Engineer: The target is an NYN domain-containing protein from Candidatus Saccharibacteria: MNLREAKTYIYIDVSNIRHACLWSCGFVLDFIKLYNYLKEKYPNVQEIRYYEGISSSDSKKMEHFRFLSEKVGYKICSLSRKSYIEPPKYEKYRCANCGSLNNIKVLSKNVKLKSNIDVYLTSDLLECVARSKDPINIIILSCDGDYAEAIKATLRLSPDSCVTVLATPVTEINNCLSVRLKQLSRELDRSNYKLSNINNIRDYVAQSFEGGKNKLKK

The starting design is an 89-residue minibinder: MEDSLEKLKEIFSGIVFADLVEALVEEAKKEFKDVDYENIEEIVKEYDDEINERIKEQLGENYGFDDEDIEFFKKVIAKKAFLLYKKMQ

The predicted pose of the binder on its target:
């Protein structure tokens, strides 16, 4: 099978890759430029899926999703974020009167918002693979190691397909790339699995910035 | 000290929000003799409105940020400021 002629499906774990590009590489990903780059880079792109959680009351983000869908071309795949309460933390202190060590419960009252984007993306990916009669190209933008099992399942279902993970590089400080994704390069054939460095394309996909002032104002 | 800061600026060149990172280090050094990470977080809280404005201005309207994204960027900026300060020591 000639993968140059194969259909390409692109899955973007938006929050993960956005944060990884900033944390590890120091740039902010421009999703308009990214769409154009991906559309030109890969053959026969069928869809570019944009996975990001959203709070149901966030009308500005909903409007931005509509722009990305209607004016740019993304397939928006969103889930409502669910709230949860962080578990309590415990810290030790020494009693001033008796000197004994005690645990004190440090309560977190923060309500965290969470969405299961990786489960949603993985379900769509495996459905796509299961419906495809011919080998396909799959591009995943994420550093998250939880996709390692989904990648292996994909290749068991479609042994002649190719999965490319586009992620940040290993860094000594601020590394985001999961060792599980790097380990797949030793476990899988290079014709079926590629781990690519998104920092290599930063000139095409990074948001431009101008320098600012070095002094803070109140 | 200024020569050392210039060399470290070269190492961190090309990092987005570098101006904010440098500004936090300079402000923390004015207020504290031995800066720790909590001191930098205090500066971020003190200048919260300006930092939020500068982040939003630099990112523009096309990015589609929510408040959670802005808070993450402030954490990145604070941690990078602390790392820059420690390397200067």
């Amino acid at each position: 099978m000639n993968l140059r002629e194969a259909k390409t499906y692109i899955y973007i774990d938006v929050s993960n890759i956005r944060h990884a590009c900033l944390w590890s590489c120091g740039f902010v990903l421009d999703f308009i430029k990214l769409y154009n780059y991906l559309k030109e880079k890969y053959p026969n792109v069928q869809e570019i899926r944009y996975y990001e959680g959203i709070s149901s009351s966030d009308s500005k983000k909903m409007e931005h999703f509509r722009f990305l869908s209607e004016k740019v071309g993304y397939k928006i795949c969103s889930l409502s974020r669910k709230s949860y309460i962080e578990p309590p933390k415990y810290e030790k202190y020494r009693c001033a009167n008796c000197g004994s060590l005690n645990n004190i419960k440090v309560l977190s009252k923060n309500v965290k918002l969470k969405s299961n984007i990786d489960v949603y993306l993985t379900s769509d990916l495996l459905e796509c693979v299961a419906r495809s009669k011919d080998p396909i190209n799959i591009i995943i933008l994420s550093c998250d190691g939880d996709y390692a099992e989904a990648i292996k399942a994909t290749l068991r279902l479609s042994p002649d397909s190719c999965v490319t993970v586009l992620a940040t590089p290993v860094t000594e400080i601020n590394n985001c790339l999961s060792v599980r994704l790097k380990q797949l390069s030793r476990e899988l054939d290079r014709s079926n699995y590629k781990l690519s460095n998104i920092n290599n394309i930063r000139d095409y996909v990074a948001q431009s910035f101008e320098g600012g002032k070095n002094k803070l104002k109140k | 000290m200024e020569d050392s800061l210039e060399k470290l600026k070269e190492i961190f060149s090309g990092i987005v929000f570098a101006d904010l990172v440098e500004a936090l280090v300079e402000e923390a050094k004015k207020e504290f003799k031995d800066v720790d990470y909590e001191n930098i977080e205090e500066i971020v809280k003190e200048y919260d409105d300006e930092i939020n404005e500068r982040i939003k201005e630099q990112l523009g309207e096309n990015y589609g940020f929510d408040d959670e994204d802005i808070e993450f960027f402030k954490k990145v900026i604070a941690k990078k400021a602390f790392l820059l300060y420690k390397k200067m020591q």

What is the site like?

Analyst: The target offers a helical patch with R18, H19, L22 and W23, a loop from G26 to D30, charged residues such as D58, K61 and R81, and a lysine-rich tail ending at K218. All structures and binding outcomes here are computational predictions, and none has been measured.

Engineer: What happens with V16→P, E50→R, L59→I and D66→Q in the binder?

Analyst: V16 and D66 sit in loops, E50 and L59 in helix 3. The starting design has no reliable placement on the target, so their contacts are unknown. Predicted affinity is lower, and the mutant is not reliably placed either.

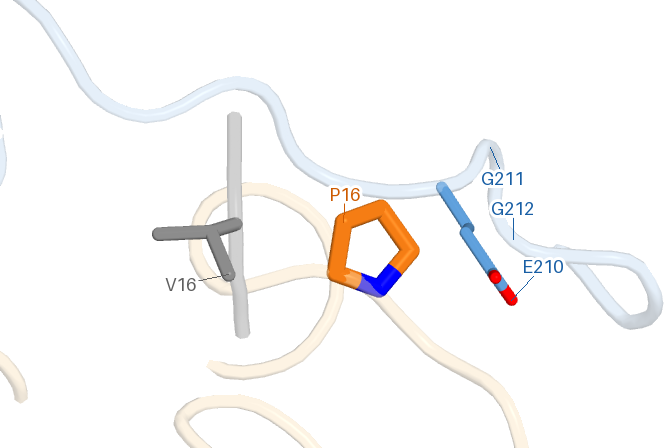
V16→P near target E210, G211 and G212, with the old binder overlaid on the new pose, the old side chain gray, the new one orange and target residues blue. In every panel, a dashed line is a polar contact in that particular model; the text goes by what most predictions agree on, which may be fewer bonds.

Engineer: What about D19→E, Q58→K and F73→W?

Analyst: These lie in helices 2, 3 and 4, again without known partners. The mutant is a poorer predicted binder. Its docking remains uncertain, leaving no contacts to explain why.

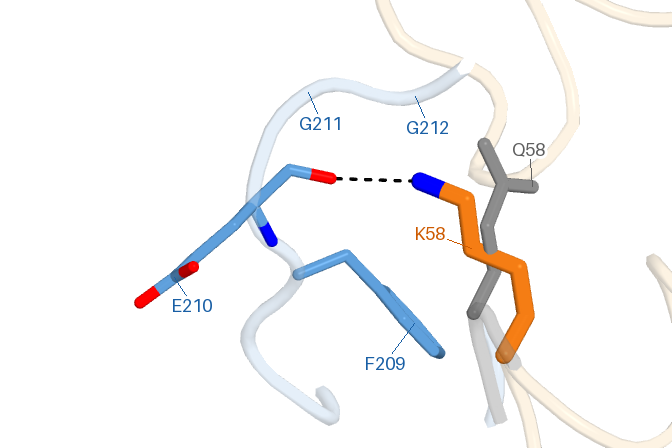
Q58→K with target F209, E210, G211 and G212.

Engineer: And L8→I with F72→V?

Analyst: L8 is in helix 1 and F72 in helix 4, neither with assignable contacts. Predicted affinity is lower, still without a trustworthy pose. Both new side chains are beta-branched, which may suit helices less well.

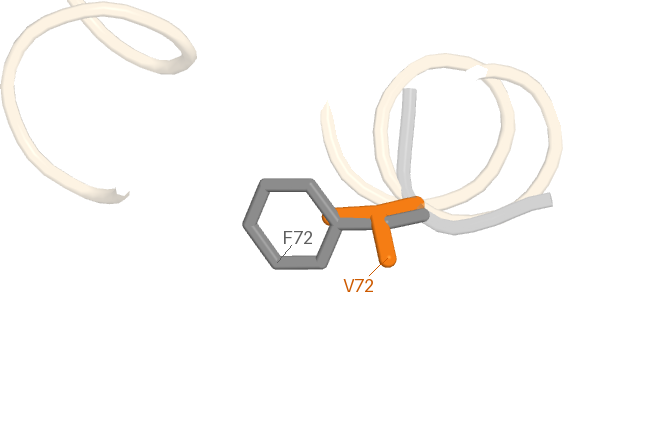
F72→V, with the old binder overlaid on the new pose and no target residue near enough to draw.

Engineer: How do Y47→V and D66→H fare?

Analyst: They remove an aromatic ring from helix 3 and a negative charge from a loop, both with unknown partners. This makes a poorer predicted binder, whose interface is too uncertain to interpret.

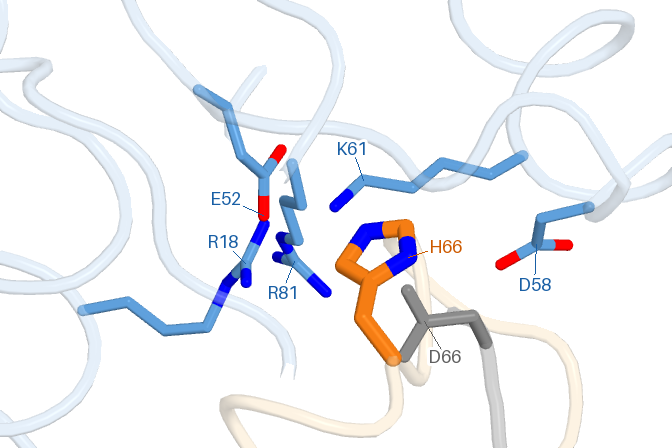
D66→H with target R18, E52, D58, K61 and R81.

Engineer: Take E50→D, R54→K, G64→S and D66→Q.

Analyst: The first two preserve charge in helix 3, and the others alter a loop. None of the old residues has dependable contacts. Predicted affinity comes out lower, and no clear binding mode emerges.

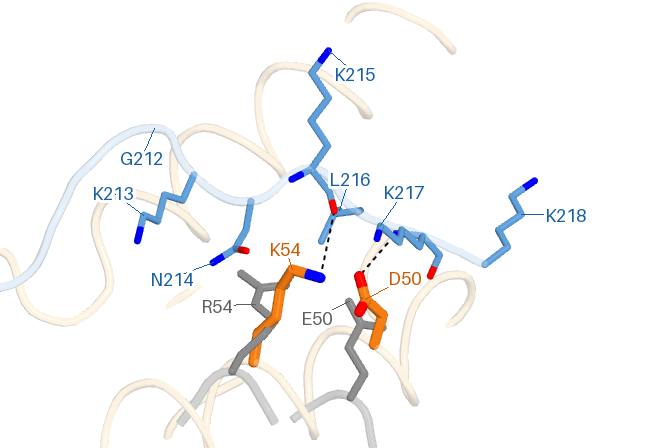
E50→D and R54→K beside target G212 through K218.

Engineer: What do I51→E, K80→R and L83→A do?

Analyst: I51 is in helix 3 and the others in helix 4, with no established contacts. The result is a poorer predicted binder that also lacks a settled pose. Losing two large hydrophobic residues might weaken the binder's fold. The starting design remains the parent sequence.

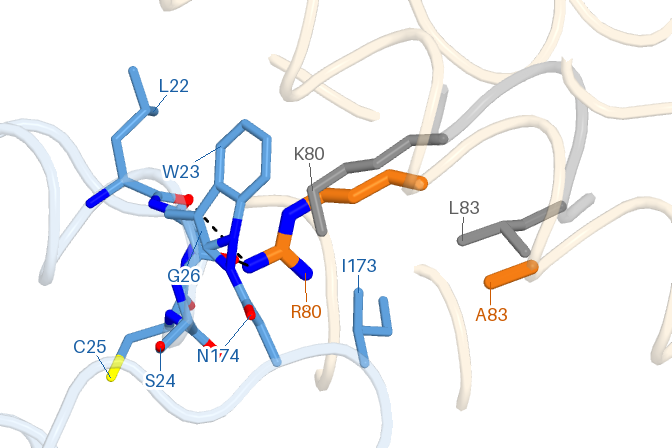
K80→R and L83→A with target L22 through G26, I173 and N174.

Engineer: What about S13→K and Y63→Q?

Analyst: Both are loop residues without known partners. Predicted affinity is higher, and this mutant becomes the parent sequence. It has a defined pose, where Q63 hydrogen-bonds through its backbone to target H64 and rests against Q207. K13 makes no lasting contact, so a slimmer, polar residue at 63 is the likelier explanation, though the two are not separated.

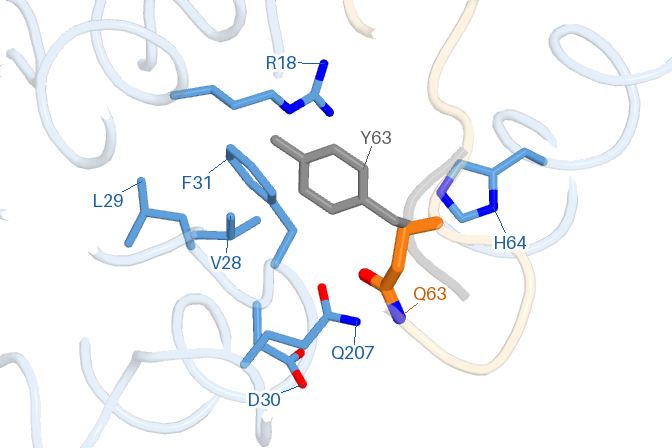
Y63→Q with target R18, V28, D30, H64 and Q207.

Engineer: How about N62→K and F65→W, in that same loop?

Analyst: N62 only grazes target H64, while F65 lies against R18 and V28. The mutant is a better predicted binder, and both mutations carry forward. K62 forms a salt bridge with target D30, and the larger ring of W65 adds L22 to its partners. Binder Q63 gains hydrogen bonds to R18 and Q207, although A23 and L59 lose some tail contacts. Charge pairing and broader hydrophobic burial could each contribute.

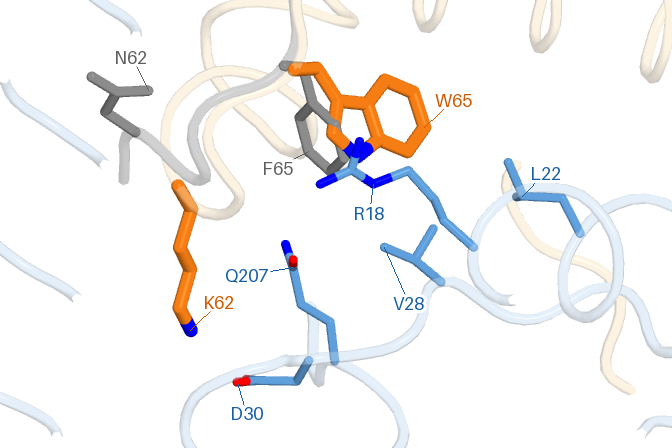
F65→W and N62→K with target R18, L22, V28, D30 and Q207.

Engineer: What comes of A23→K, L59→K and V76→F?

Analyst: All are helical and make nonpolar contacts: A23 with target L216, L59 with V28, and V76 with L22 and W23. Here predicted affinity is lower. The lysines lose those contacts, F76 adds G26, and the binder shifts, with Y47 leaving target L216 through K218. Charged residues probably suit these hydrophobic partners badly, and the larger F76 may also displace the binder.

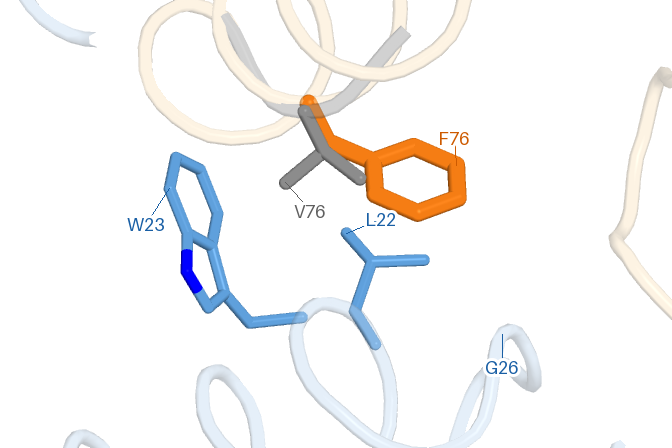
V76→F with target L22, W23 and G26, the old binder overlaid on the new pose.

Engineer: Consider I15→F, Q58→N, E61→Y and D66→L.

Analyst: I15 brushes target G26, and Q58 brushes Q207. E61 pairs with target K60, and D66 with K61 and R81, despite lying near acidic D58. This mutant is a poorer predicted binder. F15 gains packing on L22 and G26, and N58 on F209, but Y61 and L66 cannot form the salt bridges. Binder Q63 also loses R18 and Q207. The added packing apparently fails to repay the lost polar contacts.

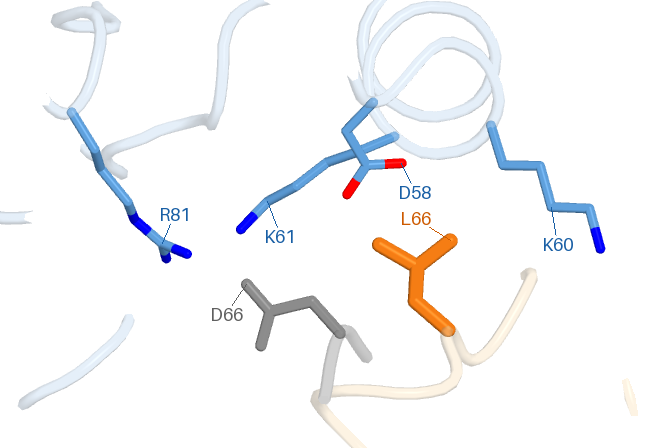
D66→L with target D58, K60, K61 and R81.

Engineer: And D19→N with E50→D?

Analyst: D19 touches target G212 and hydrogen-bonds to the backbone of K213. E50 lies along L216 and K217, bonding to the K217 backbone. Predicted affinity is essentially unchanged, so the parent sequence stays. N19 bonds to the G212 backbone instead, and the shorter D50 gives up L216 but keeps K217. Preserving hydrogen bonds to the tail's backbone may be enough.

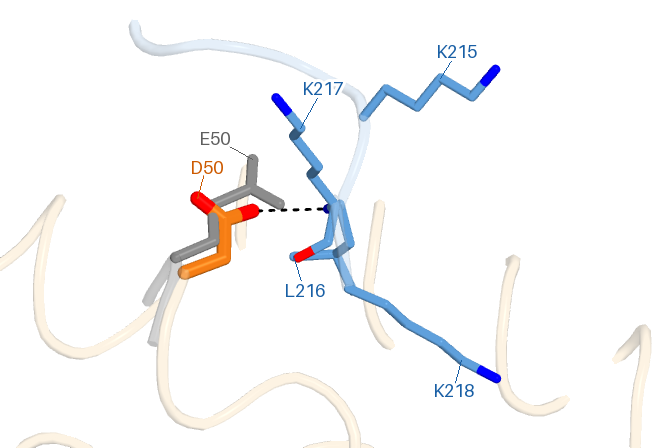
E50→D with target K215 through K218.

Engineer: What happens with R54→K and W65→V?

Analyst: R54 lightly touches target N214 and K215, while W65 covers R18, L22 and V28. Predicted affinity is far lower. K54 has no persistent partner, V65 scarcely reaches R18, and binder F72 loses L22, despite a few gains elsewhere. Valine probably leaves the patch under the tryptophan unfilled, though losing arginine may matter too.

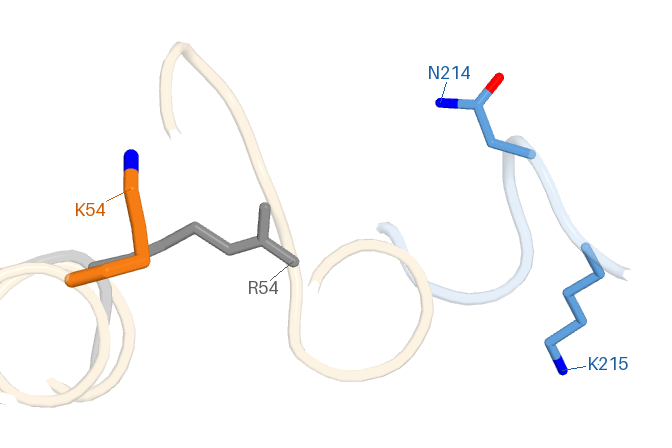
R54→K with target N214 and K215.

Engineer: What about E22→R, E27→W, E50→P and K62→N?

Analyst: In helix 2, E22 has no regular partner and E27 skims target L216. E50 holds L216 and K217, and K62 pairs with D30. They make a poorer predicted binder. R22 grazes N214 and W27 lies against L216, but P50 loses the K217 hydrogen bond, and N62 trades the salt bridge for a backbone bond to H64. The pose moves, taking binder A23 and Y47 off L216. Proline may distort helix 3, though it cannot be singled out.

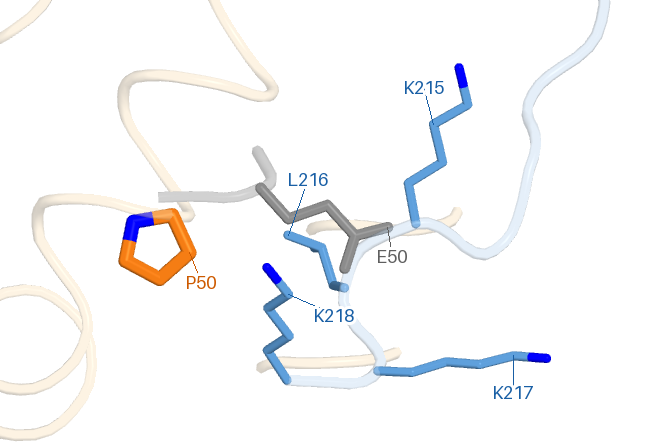
E50→P with target K215 through K218.

Engineer: Suppose D19→N and E50→D come with I11→Q and V16→A.

Analyst: D19 and E50 hold the target's tail as before. I11, in helix 1, has no stable contact. V16 shares a backbone hydrogen bond with target G26 and touches F27, V28 and F209. Predicted affinity is higher, and all four enter the parent sequence. N19 and D50 bond to G212 and K217 again. Since that pair was neutral alone, the gain probably involves Q11 or A16. The contacts do not explain it: Q11 only brushes C25 and R202, and A16 only brushes F209, E210 and G212.

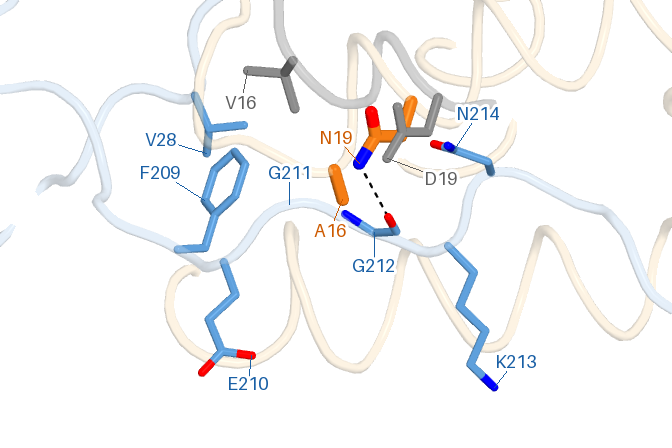
D19→N and V16→A with target V28 and F209 through N214.

Engineer: How do A23→W, L24→V, K62→I and Q63→L fare?

Analyst: A23 sits against target L216, which L24 just reaches. K62 now only skims H64 and Q207, but Q63 hydrogen-bonds to R18, F31, H64 and Q207. The mutant is a poorer predicted binder. W23 keeps L216, V24 and I62 lose their contacts, and L63 makes only glancing ones. The binder shifts, parting N19 from target G212 and E46 from K218. Leucine cannot replace glutamine's side-chain hydrogen bonds, a plausible part of the loss.

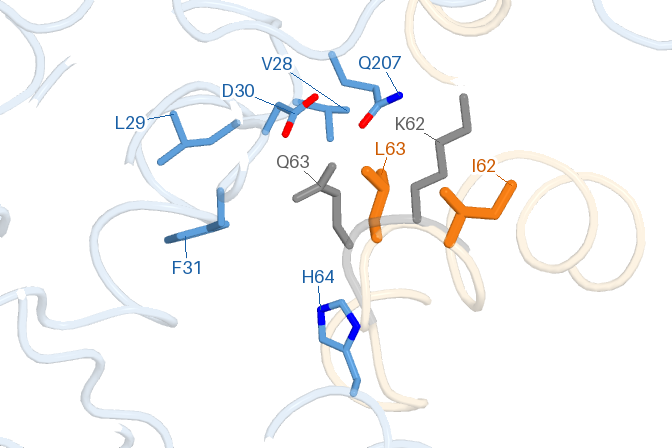
Q63→L and K62→I with target D30, F31, H64 and Q207.

Engineer: What do D3→K, K7→E and F73→A do?

Analyst: D3 and K7, near the binder's N-terminus, have no consistent contacts, while F73 leans on target L22. This is a better predicted binder and becomes the parent sequence. K3 and E7 remain unengaged, and A73 hardly touches L22. Binder A16 gains target F27 and F17 gains V28, while L59 loses F209. Removing the ring may let the loop settle closer, but the charge swaps could also contribute.

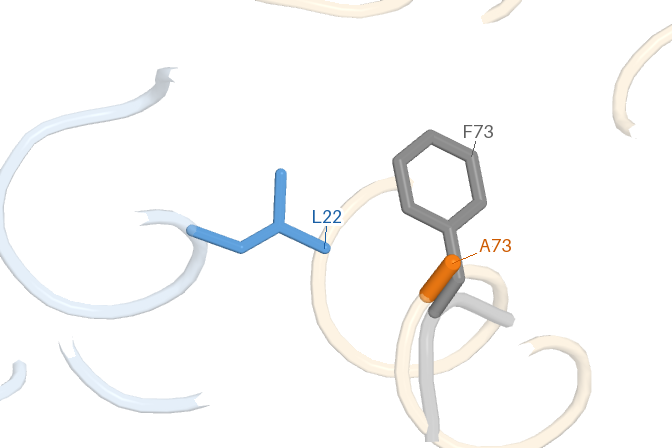
F73→A with target L22.

Engineer: And L20→A with D66→S?

Analyst: L20, in helix 2, only grazes target L216. D66 forms salt bridges with K61 and R81, though acidic E52 and D58 are close. Predicted affinity is far lower, and the binder no longer has a reliable pose. Serine cannot supply the charge, consistent with the setback in the mutant carrying L66. L20 may also support the binder's own core.

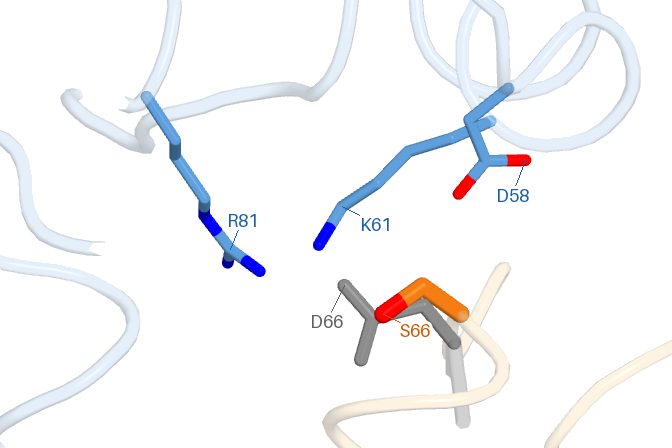
D66→S with target D58, K61 and R81.

Engineer: Which design is best overall?

Analyst: The mutant that adds K3, E7 and A73, which also inherits Q11, K13, A16, N19, D50, K62, Q63 and W65. Its interface is confidently modelled, and its predicted affinity is far higher than at the start. Its sequence is: MEKSLEELKEQFKGIAFANLVEALVEEAKKEFKDVDYENIEEIVKEYDDDINERIKEQLGEKQGWDDEDIEFAKKVIAKKAFLLYKKMQ

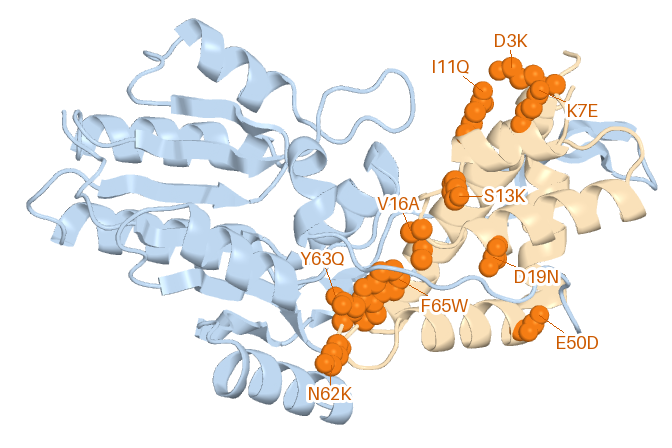
The final complex, with the target pale blue, the binder pale orange and side chains that differ from the start as orange spheres.

Engineer: What does this target want from a binder?

Analyst: The predictions favor hydrophobic cover for target L22, W23 and V28, supplied by binder F17, L59, F72, V76 and a large aromatic at 65. Small residues fit at 16 and 73. Beside that patch, they favor glutamine at 63 to hydrogen-bond with target Q207, and acids at 66, 68 and 69 facing K61, R81 and R18. Along the target's tail, binder A23 and Y47 pack against L216, E46 pairs with K218, and polar residues at 19, 50 and 54 bond to the backbone.

The predictions disfavor removing the charge at 66, shrinking 65, making 62 and 63 aliphatic, placing lysines at 23 and 59, and putting proline in helix 3. Every mutant combines mutations, so these preferences for single positions remain inferences.